Mutating a minibinder against methylmalonyl-CoA epimerase

The target was methylmalonyl-CoA epimerase from unclassified Gammaproteobacteria.

Target sequence: MKPSFPGVFQYAYFVDNIEQAATQFSTLLGAGPFFVAKHHKTEQFWYRNEPIEADVSYAFAYAGDAQIQLIEQHDETPSIYRDMFAPGTFGLHHVARLVEDYASAKGELSSAGFELACELHADGVWAAYFDTRSAIHCYTEVHSISDNILATFDRWRTANRDFEPGQSALFGTSRSN

Starting binder sequence: MDEEEKELAKKIAKVLAKELEELLEKEDDPEVKAAIIYVLDFLYNIINGYSSPLVDYEDVIEGLEIVIKKLE

Predicted starting complex, target first:
Amino acid sequence: MKPSFPGVFQYAYFVDNIEQAATQFSTLLGAGPFFVAKHHKTEQFWYRNEPIEADVSYAFAYAGDAQIQLIEQHDETPSIYRDMFAPGTFGLHHVARLVEDYASAKGELSSAGFELACELHADGVWAAYFDTRSAIHCYTEVHSISDNILATFDRWRTANRDFEPGQSALFGTSRSN
Amino acid sequence: MDEEEKELAKKIAKVLAKELEELLEKEDDPEVKAAIIYVLDFLYNIINGYSSPLVDYEDVIEGLEIVIKKLE
């Protein structure tokens, strides 16, 4: 008897300002604390088969069992965010699944006719972003698993259990650069 | 960093991570917990040999200072 399917674990939003968005998600959804990776760099990155990596910052928090990702792009480099959102517009960009068999999960989406728009390797894990806008109105990320990333996500999720709106919602943002 | 320096950094990170995990289990203040988690994420990247996406050393130092102040 096995529960046997990876569900959606992350909801990722393209935003104009991470600090402001984190406050809104904290107030409205109880998301927090947010852990920020400013000007994120990957080990390997491809945008539509080119080694083109936009200058983005991320912030991650849990709201209960749902991981919220906030994404801010600092430059005009082509990206899956700029592909979806016109200048000055923002919103839900993708949902993500944790998958045990990364190659198989990618193959399922490719076989269903969706384009692999972006892929990256960082922190011992892989993530692939498929353009599923025609079907579900957002991108779909498949994210590989490692013991380290699962432990990291569990620490973030556990931090949300005692989080209350009005407490510090951000860490790592006040001293950028 | 040569291989001897990398191995020393991993050993130091493992010792610190163990102590911070124990502190995290006992801590009730959400700000201190977040600081501990931020530093732990950094230490585990060192232990695993990954390129760290959290490379702002000022933020790591700030996290450590919050933890140290709590222990006083």

Every structure and outcome described here was computed, and none was measured.

The first variant combined Ala35Pro and Asp41Leu in the binder's second helix. In the starting design, its parent, Ala35 lay against target Phe171, while Asp41 formed a salt bridge with target Arg155 and a hydrogen bond with target Trp156. The modelled interaction got much weaker, and the binder could not be placed reliably. Proline may have distorted the helix, and leucine cannot make either polar bond.

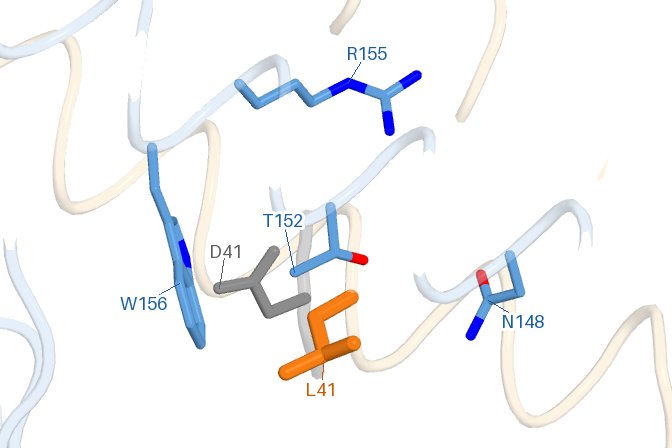
Asp41Leu is shown with the old side chain in gray, the new in orange, and target residues including Arg155 and Trp156 in blue. Each close-up shows one of several predicted models, with close polar atoms joined by dashes; the text goes by what most predictions agree on, which may be fewer bonds.

Leu24Phe changed a first-helix residue with no consistent target contact. It was inferior by the score. Phe24 reached target Thr158, and binder Tyr38 gained contacts with target Phe35 and Val36, so the contacts did not explain the loss.

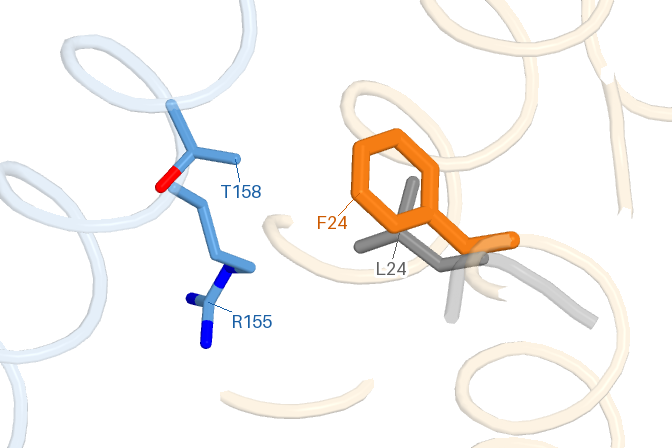
Leu24Phe is shown with target Arg155 and Thr158.

Tyr50Arg came with Gly63Ser. Tyr50, in the binder's loop, rested on target Asp123, Gly124 and Asn148, and Gly63, in the third helix, grazed target Phe171. This variant was far inferior by the score, with no dependable binding geometry. Losing the ring's packing might have mattered, but neither mutation was tested alone.

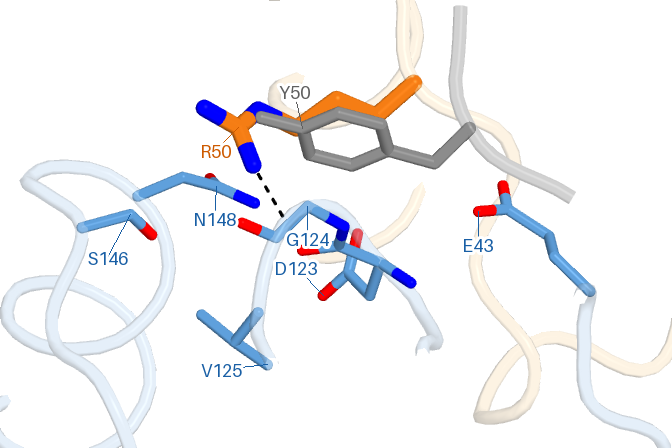
Tyr50Arg appears with target residues including Asp123, Gly124 and Asn148.

Ile37Arg replaced a second-helix residue that packed against target Phe35 and Arg155. The modelled interaction weakened. Arg37 touched target Arg155, Thr158 and Ala159 and formed a salt bridge with Asp162, but no longer met Phe35. The new ion pair probably did not repay the lost hydrophobic contact.

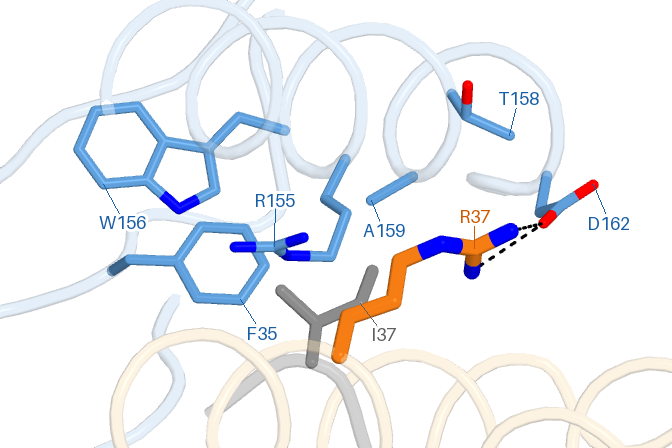
Ile37Arg is drawn among target residues including Phe35, Arg155 and Asp162.

Glu21Tyr and Asp41Thr altered two neighbors of target Arg155: Glu21 brushed it from the first helix, and Asp41 bonded to both it and target Trp156. By the score the pair was inferior, and its placement was uncertain. Short, neutral threonine cannot keep the salt bridge, a plausible cause, although the tyrosine may have contributed.

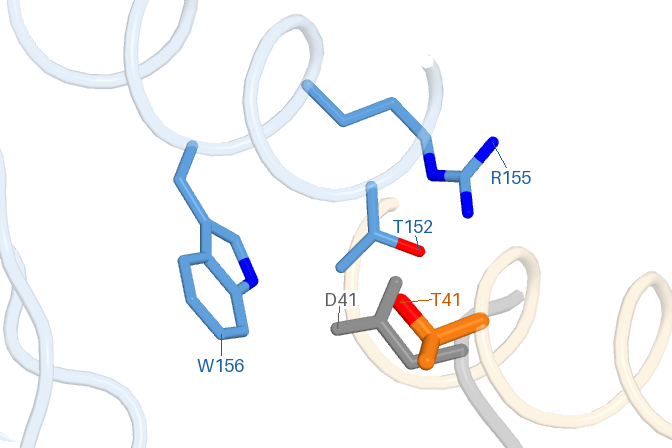
Asp41Thr is shown with target Thr152, Arg155 and Trp156.

Leu40Phe enlarged a second-helix residue in marginal contact with target Arg155. The modelled interaction became much weaker, and no trustworthy complex emerged. The ring may have crowded the interface or the binder's own helices.

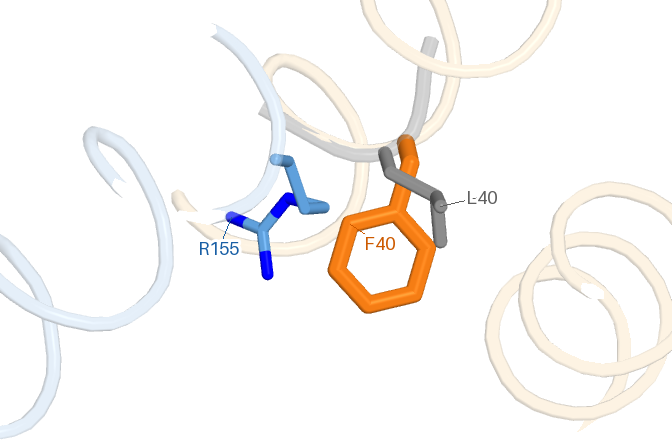
Leu40Phe appears beside target Arg155.

Ala35Phe and Tyr44Ser changed second-helix residues that lay against target Phe171 and Arg155, respectively. The variant was inferior by the score. Phe35 of the binder kept the Phe171 contact, whereas Ser44 only skimmed target Asn148 and Arg155. Losing an aromatic face against arginine was a likely cost, though the added bulk at position 35 could also have hurt.

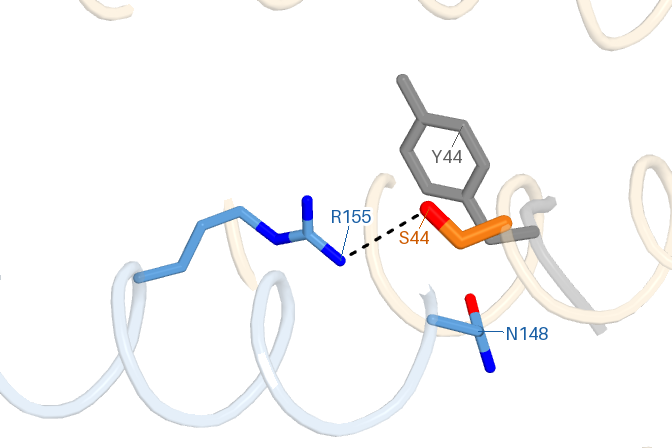
Tyr44Ser is drawn with target Asn148 and Arg155.

Asn48Asp was paired with Gly63Ala. Asn48, in the second helix, hydrogen-bonded to target Asn148, and Gly63 hardly reached target Phe171. A weaker modelled interaction resulted. Asp48 still touched Asn148 but lost the bond, perhaps because a carboxylate cannot donate one, and Ala63 found no lasting partner.

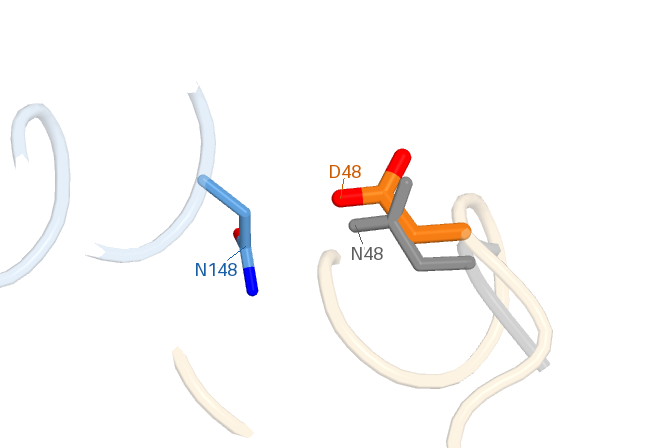
Asn48Asp is shown beside target Asn148.

Ala34Lys and Asp41Tyr replaced a small second-helix residue lying on target Pro33 and Phe35 and the aspartate bonded to target Arg155 and Trp156. The result was far inferior by the score and lacked a reliable bound arrangement. Either larger side chain might have fitted poorly, and tyrosine also removed the charge facing Arg155.

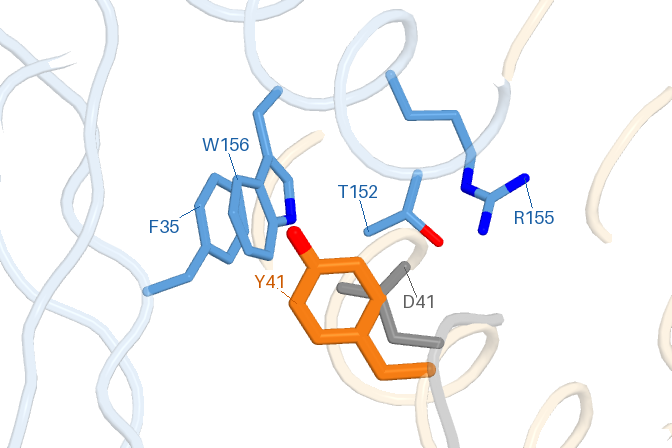
Asp41Tyr is overlaid on the parent's pose with target Phe35, Thr152, Arg155 and Trp156.

Lys33Asn came with Glu62Trp. Lys33, in the second helix, formed a salt bridge with target Asp162, and Glu62, in the third, grazed target Ser174. The modelled interaction was about unchanged. Asn33 made no regular contact, but Trp62 lay against target Phe171, Gly172 and Arg175, and binder Ala34 and Tyr38 gained contacts. New packing may have offset the lost salt bridge. The starting design remained the parent.

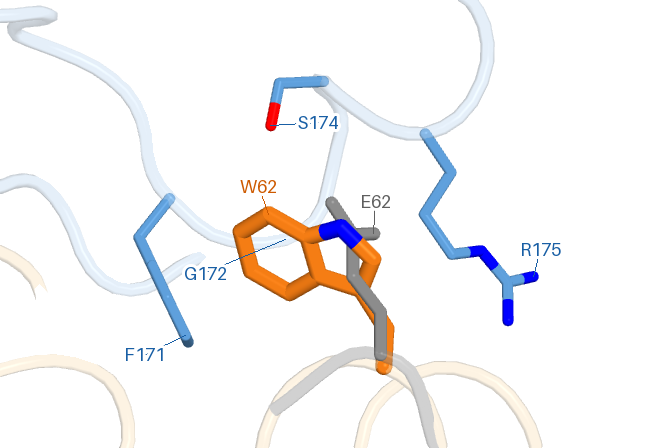
Glu62Trp appears with target Phe171, Gly172, Ser174 and Arg175.

Pro53Gly changed a loop residue that rested on target Asp123. It was superior by the score and became the parent. Gly53 made a backbone-to-backbone hydrogen bond with target Lys41, while binder Ser52 now touched target Ala122 and bonded to the backbone of Asp123. Proline restricts the chain and lacks an amide hydrogen, so its removal probably let the loop settle against the target.

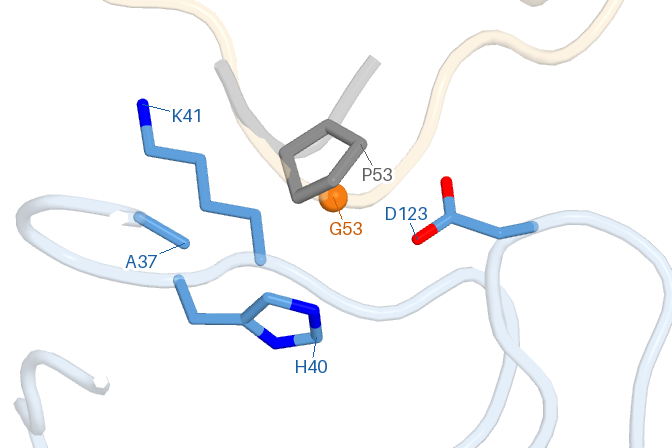
Pro53Gly is shown with target Ala37, His40, Lys41 and Asp123.

On this parent, Glu25Pro changed a first-helix residue with no stable target contact, and Gly53Ile replaced the glycine bonded to target Lys41. The variant was comparable by the score and was not kept. Pro25 also lacked a partner, and the backbone of Ile53 bonded to target Asp123. Binder Glu62 gained a salt bridge with target Arg175, while binder Asn48 and Ser52 lost contacts. This suggested that removing proline at 53 mattered more than having glycine there.

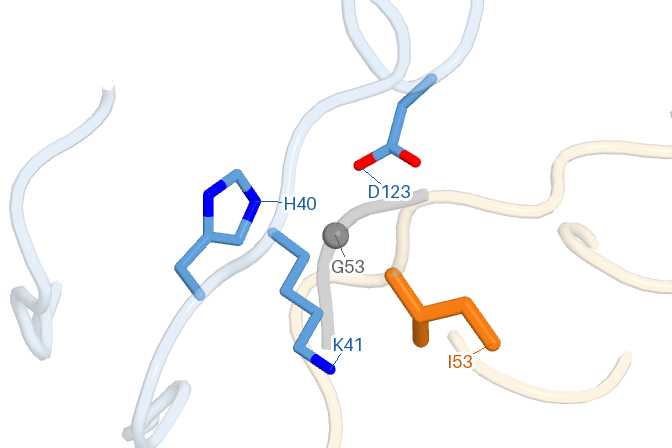
Gly53Ile is drawn with target His40, Lys41 and Asp123.

Tyr44Glu put an acid in place of the ring lying against target Arg155. The modelled interaction got much weaker. Glu44 did form a salt bridge with Arg155, but binder Ser52 lost its packing against target Ala122 and its bond to Asp123. Consistent with the earlier serine variant, this position seemed to need broad aromatic packing, which opposite charge did not replace.

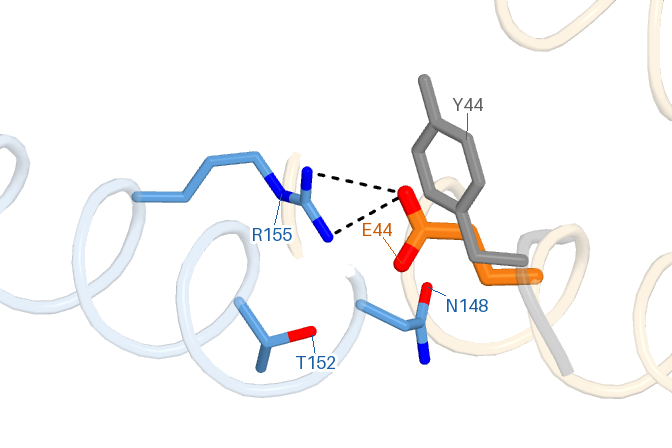
Tyr44Glu appears with target Asn148, Thr152 and Arg155.

Glu62Tyr and Gly63Ala changed adjacent third-helix residues. In the parent, Glu62 had no persistent partner and Gly63 only brushed target Phe171. The modelled interaction grew stronger, and both mutations were carried forward. Tyr62 packed against target Arg175, and Ala63 against Phe171. Added packing and alanine's preference for helices may have helped, but neither mutation could be credited alone, and Gly63Ala had earlier been part of an inferior pair.

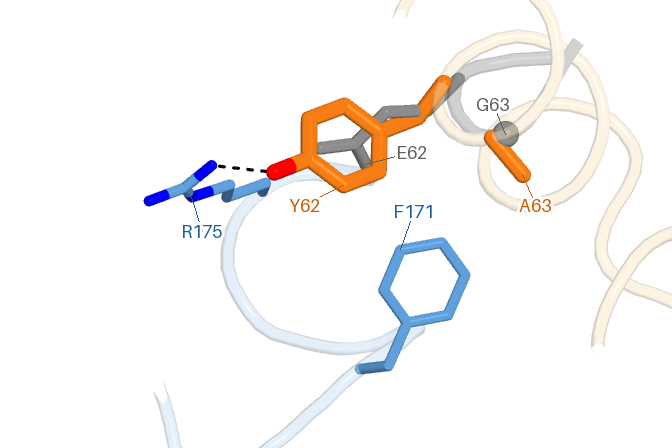
Glu62Tyr and Gly63Ala are shown with target Phe171 and Arg175.

Asp56Thr replaced a loop aspartate that formed a salt bridge with target Lys38. By the score it was inferior to the new parent. Thr56 held no regular contact, binder Asp59 lost its own salt bridge to Lys38, and binder Pro30 and Tyr38 lost some packing. Asp56 therefore appeared to anchor this region through the lysine.

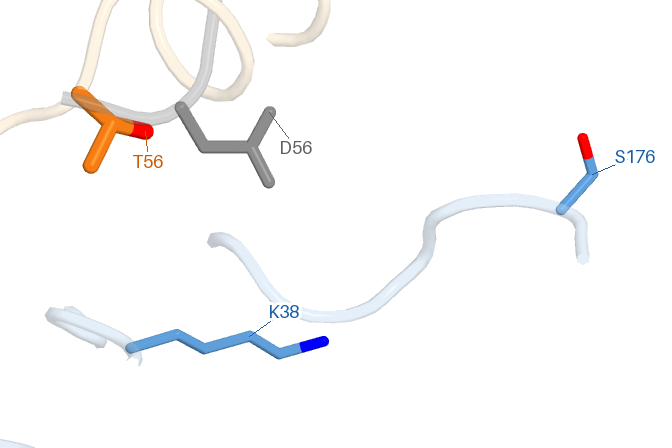
Asp56Thr is drawn with target Lys38 and Ser176.

Asp59Ser replaced a third-helix aspartate that also paired with target Lys38 and touched target Gly172. This variant was far superior by the score and became the parent. Ser59 hydrogen-bonded to Lys38, and binder Asp56 gained a bond to that lysine's backbone, although binder Pro30 and Ser52 lost contacts. With binder Asp56 and Glu58 nearby, a small neutral residue may have eased repulsion among the acids and let Asp56 sit better.

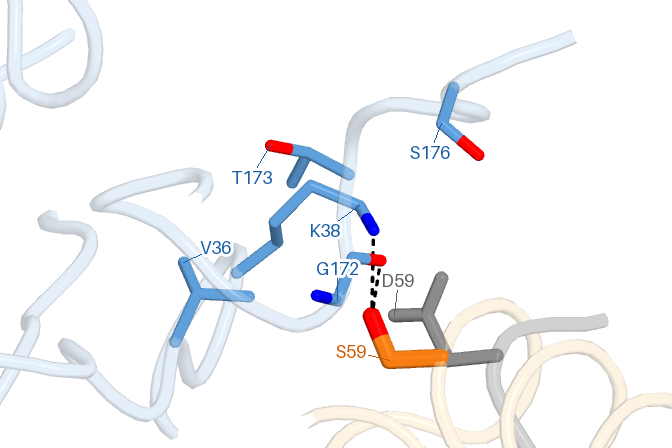
Asp59Ser appears with target residues including Lys38 and Gly172.

Tyr50Gln exchanged the loop tyrosine resting on target Asp123 and Gly124. The modelled interaction stayed about the same, and the parent was retained. Gln50 kept both contacts and bonded to the backbone of Asp123, while binder Asn45 and Ser51 gained contacts and Ser52 lost some. A ring was apparently not essential here, so the earlier Tyr50Arg result may have reflected the arginine itself or the accompanying Gly63Ser.

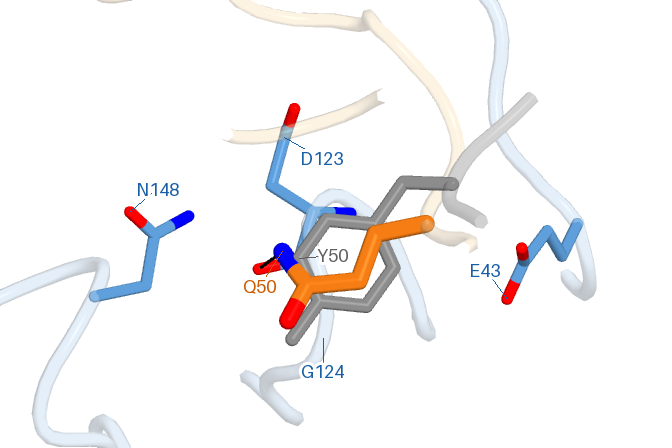
Tyr50Gln is shown with target Glu43, Asp123, Gly124 and Asn148.

The best design carried Pro53Gly, Asp59Ser, Glu62Tyr and Gly63Ala. It was far superior to the start by the score, and its interface was predicted with confidence.

Final binder sequence: MDEEEKELAKKIAKVLAKELEELLEKEDDPEVKAAIIYVLDFLYNIINGYSSGLVDYESVIYALEIVIKKLE

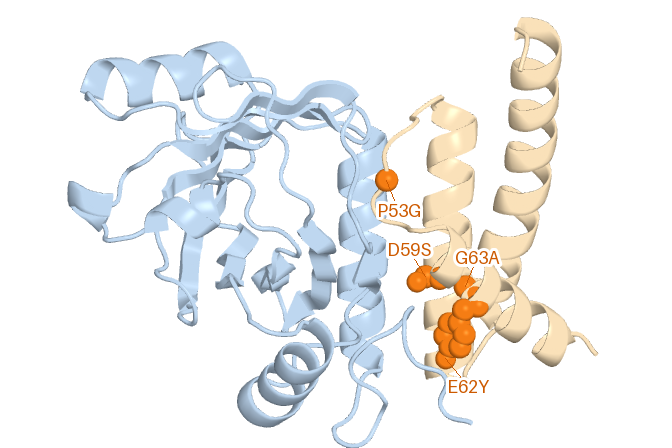
The final complex is shown with the target in pale blue, the binder in pale orange, and the side chains that differ from the start as orange spheres.

The predictions favored a second helix that surrounded target Arg155 with an aliphatic Ile37, a leucine at 40, an acidic Asp41 and an aromatic Tyr44. Asp41 also bonded to target Trp156, though it was never mutated alone. Binder Ala34, Ala35, Ile37 and Tyr38 covered the hydrophobic surface of target Phe35 and Phe171, joined at Phe171 by binder Tyr62, Ala63 and Ile66. Binder Asn48 offered an amide to target Asn148. In the loop, the models preferred a residue other than proline at 53 and accepted tyrosine or glutamine at 50. Target Lys38 was best met by an acid at binder position 56 and a small, neutral hydrogen-bonding residue at 59.

The predictions disfavored trading packing for charge at 37 or 44, enlarging Leu24 or Leu40 to phenylalanine, and removing the acid at 56, as well as every pair that replaced Asp41. A salt bridge alone was a poor guide: those introduced at 37 and 44 came with weaker modelled interactions, whereas giving one up at 59 came with a much stronger one.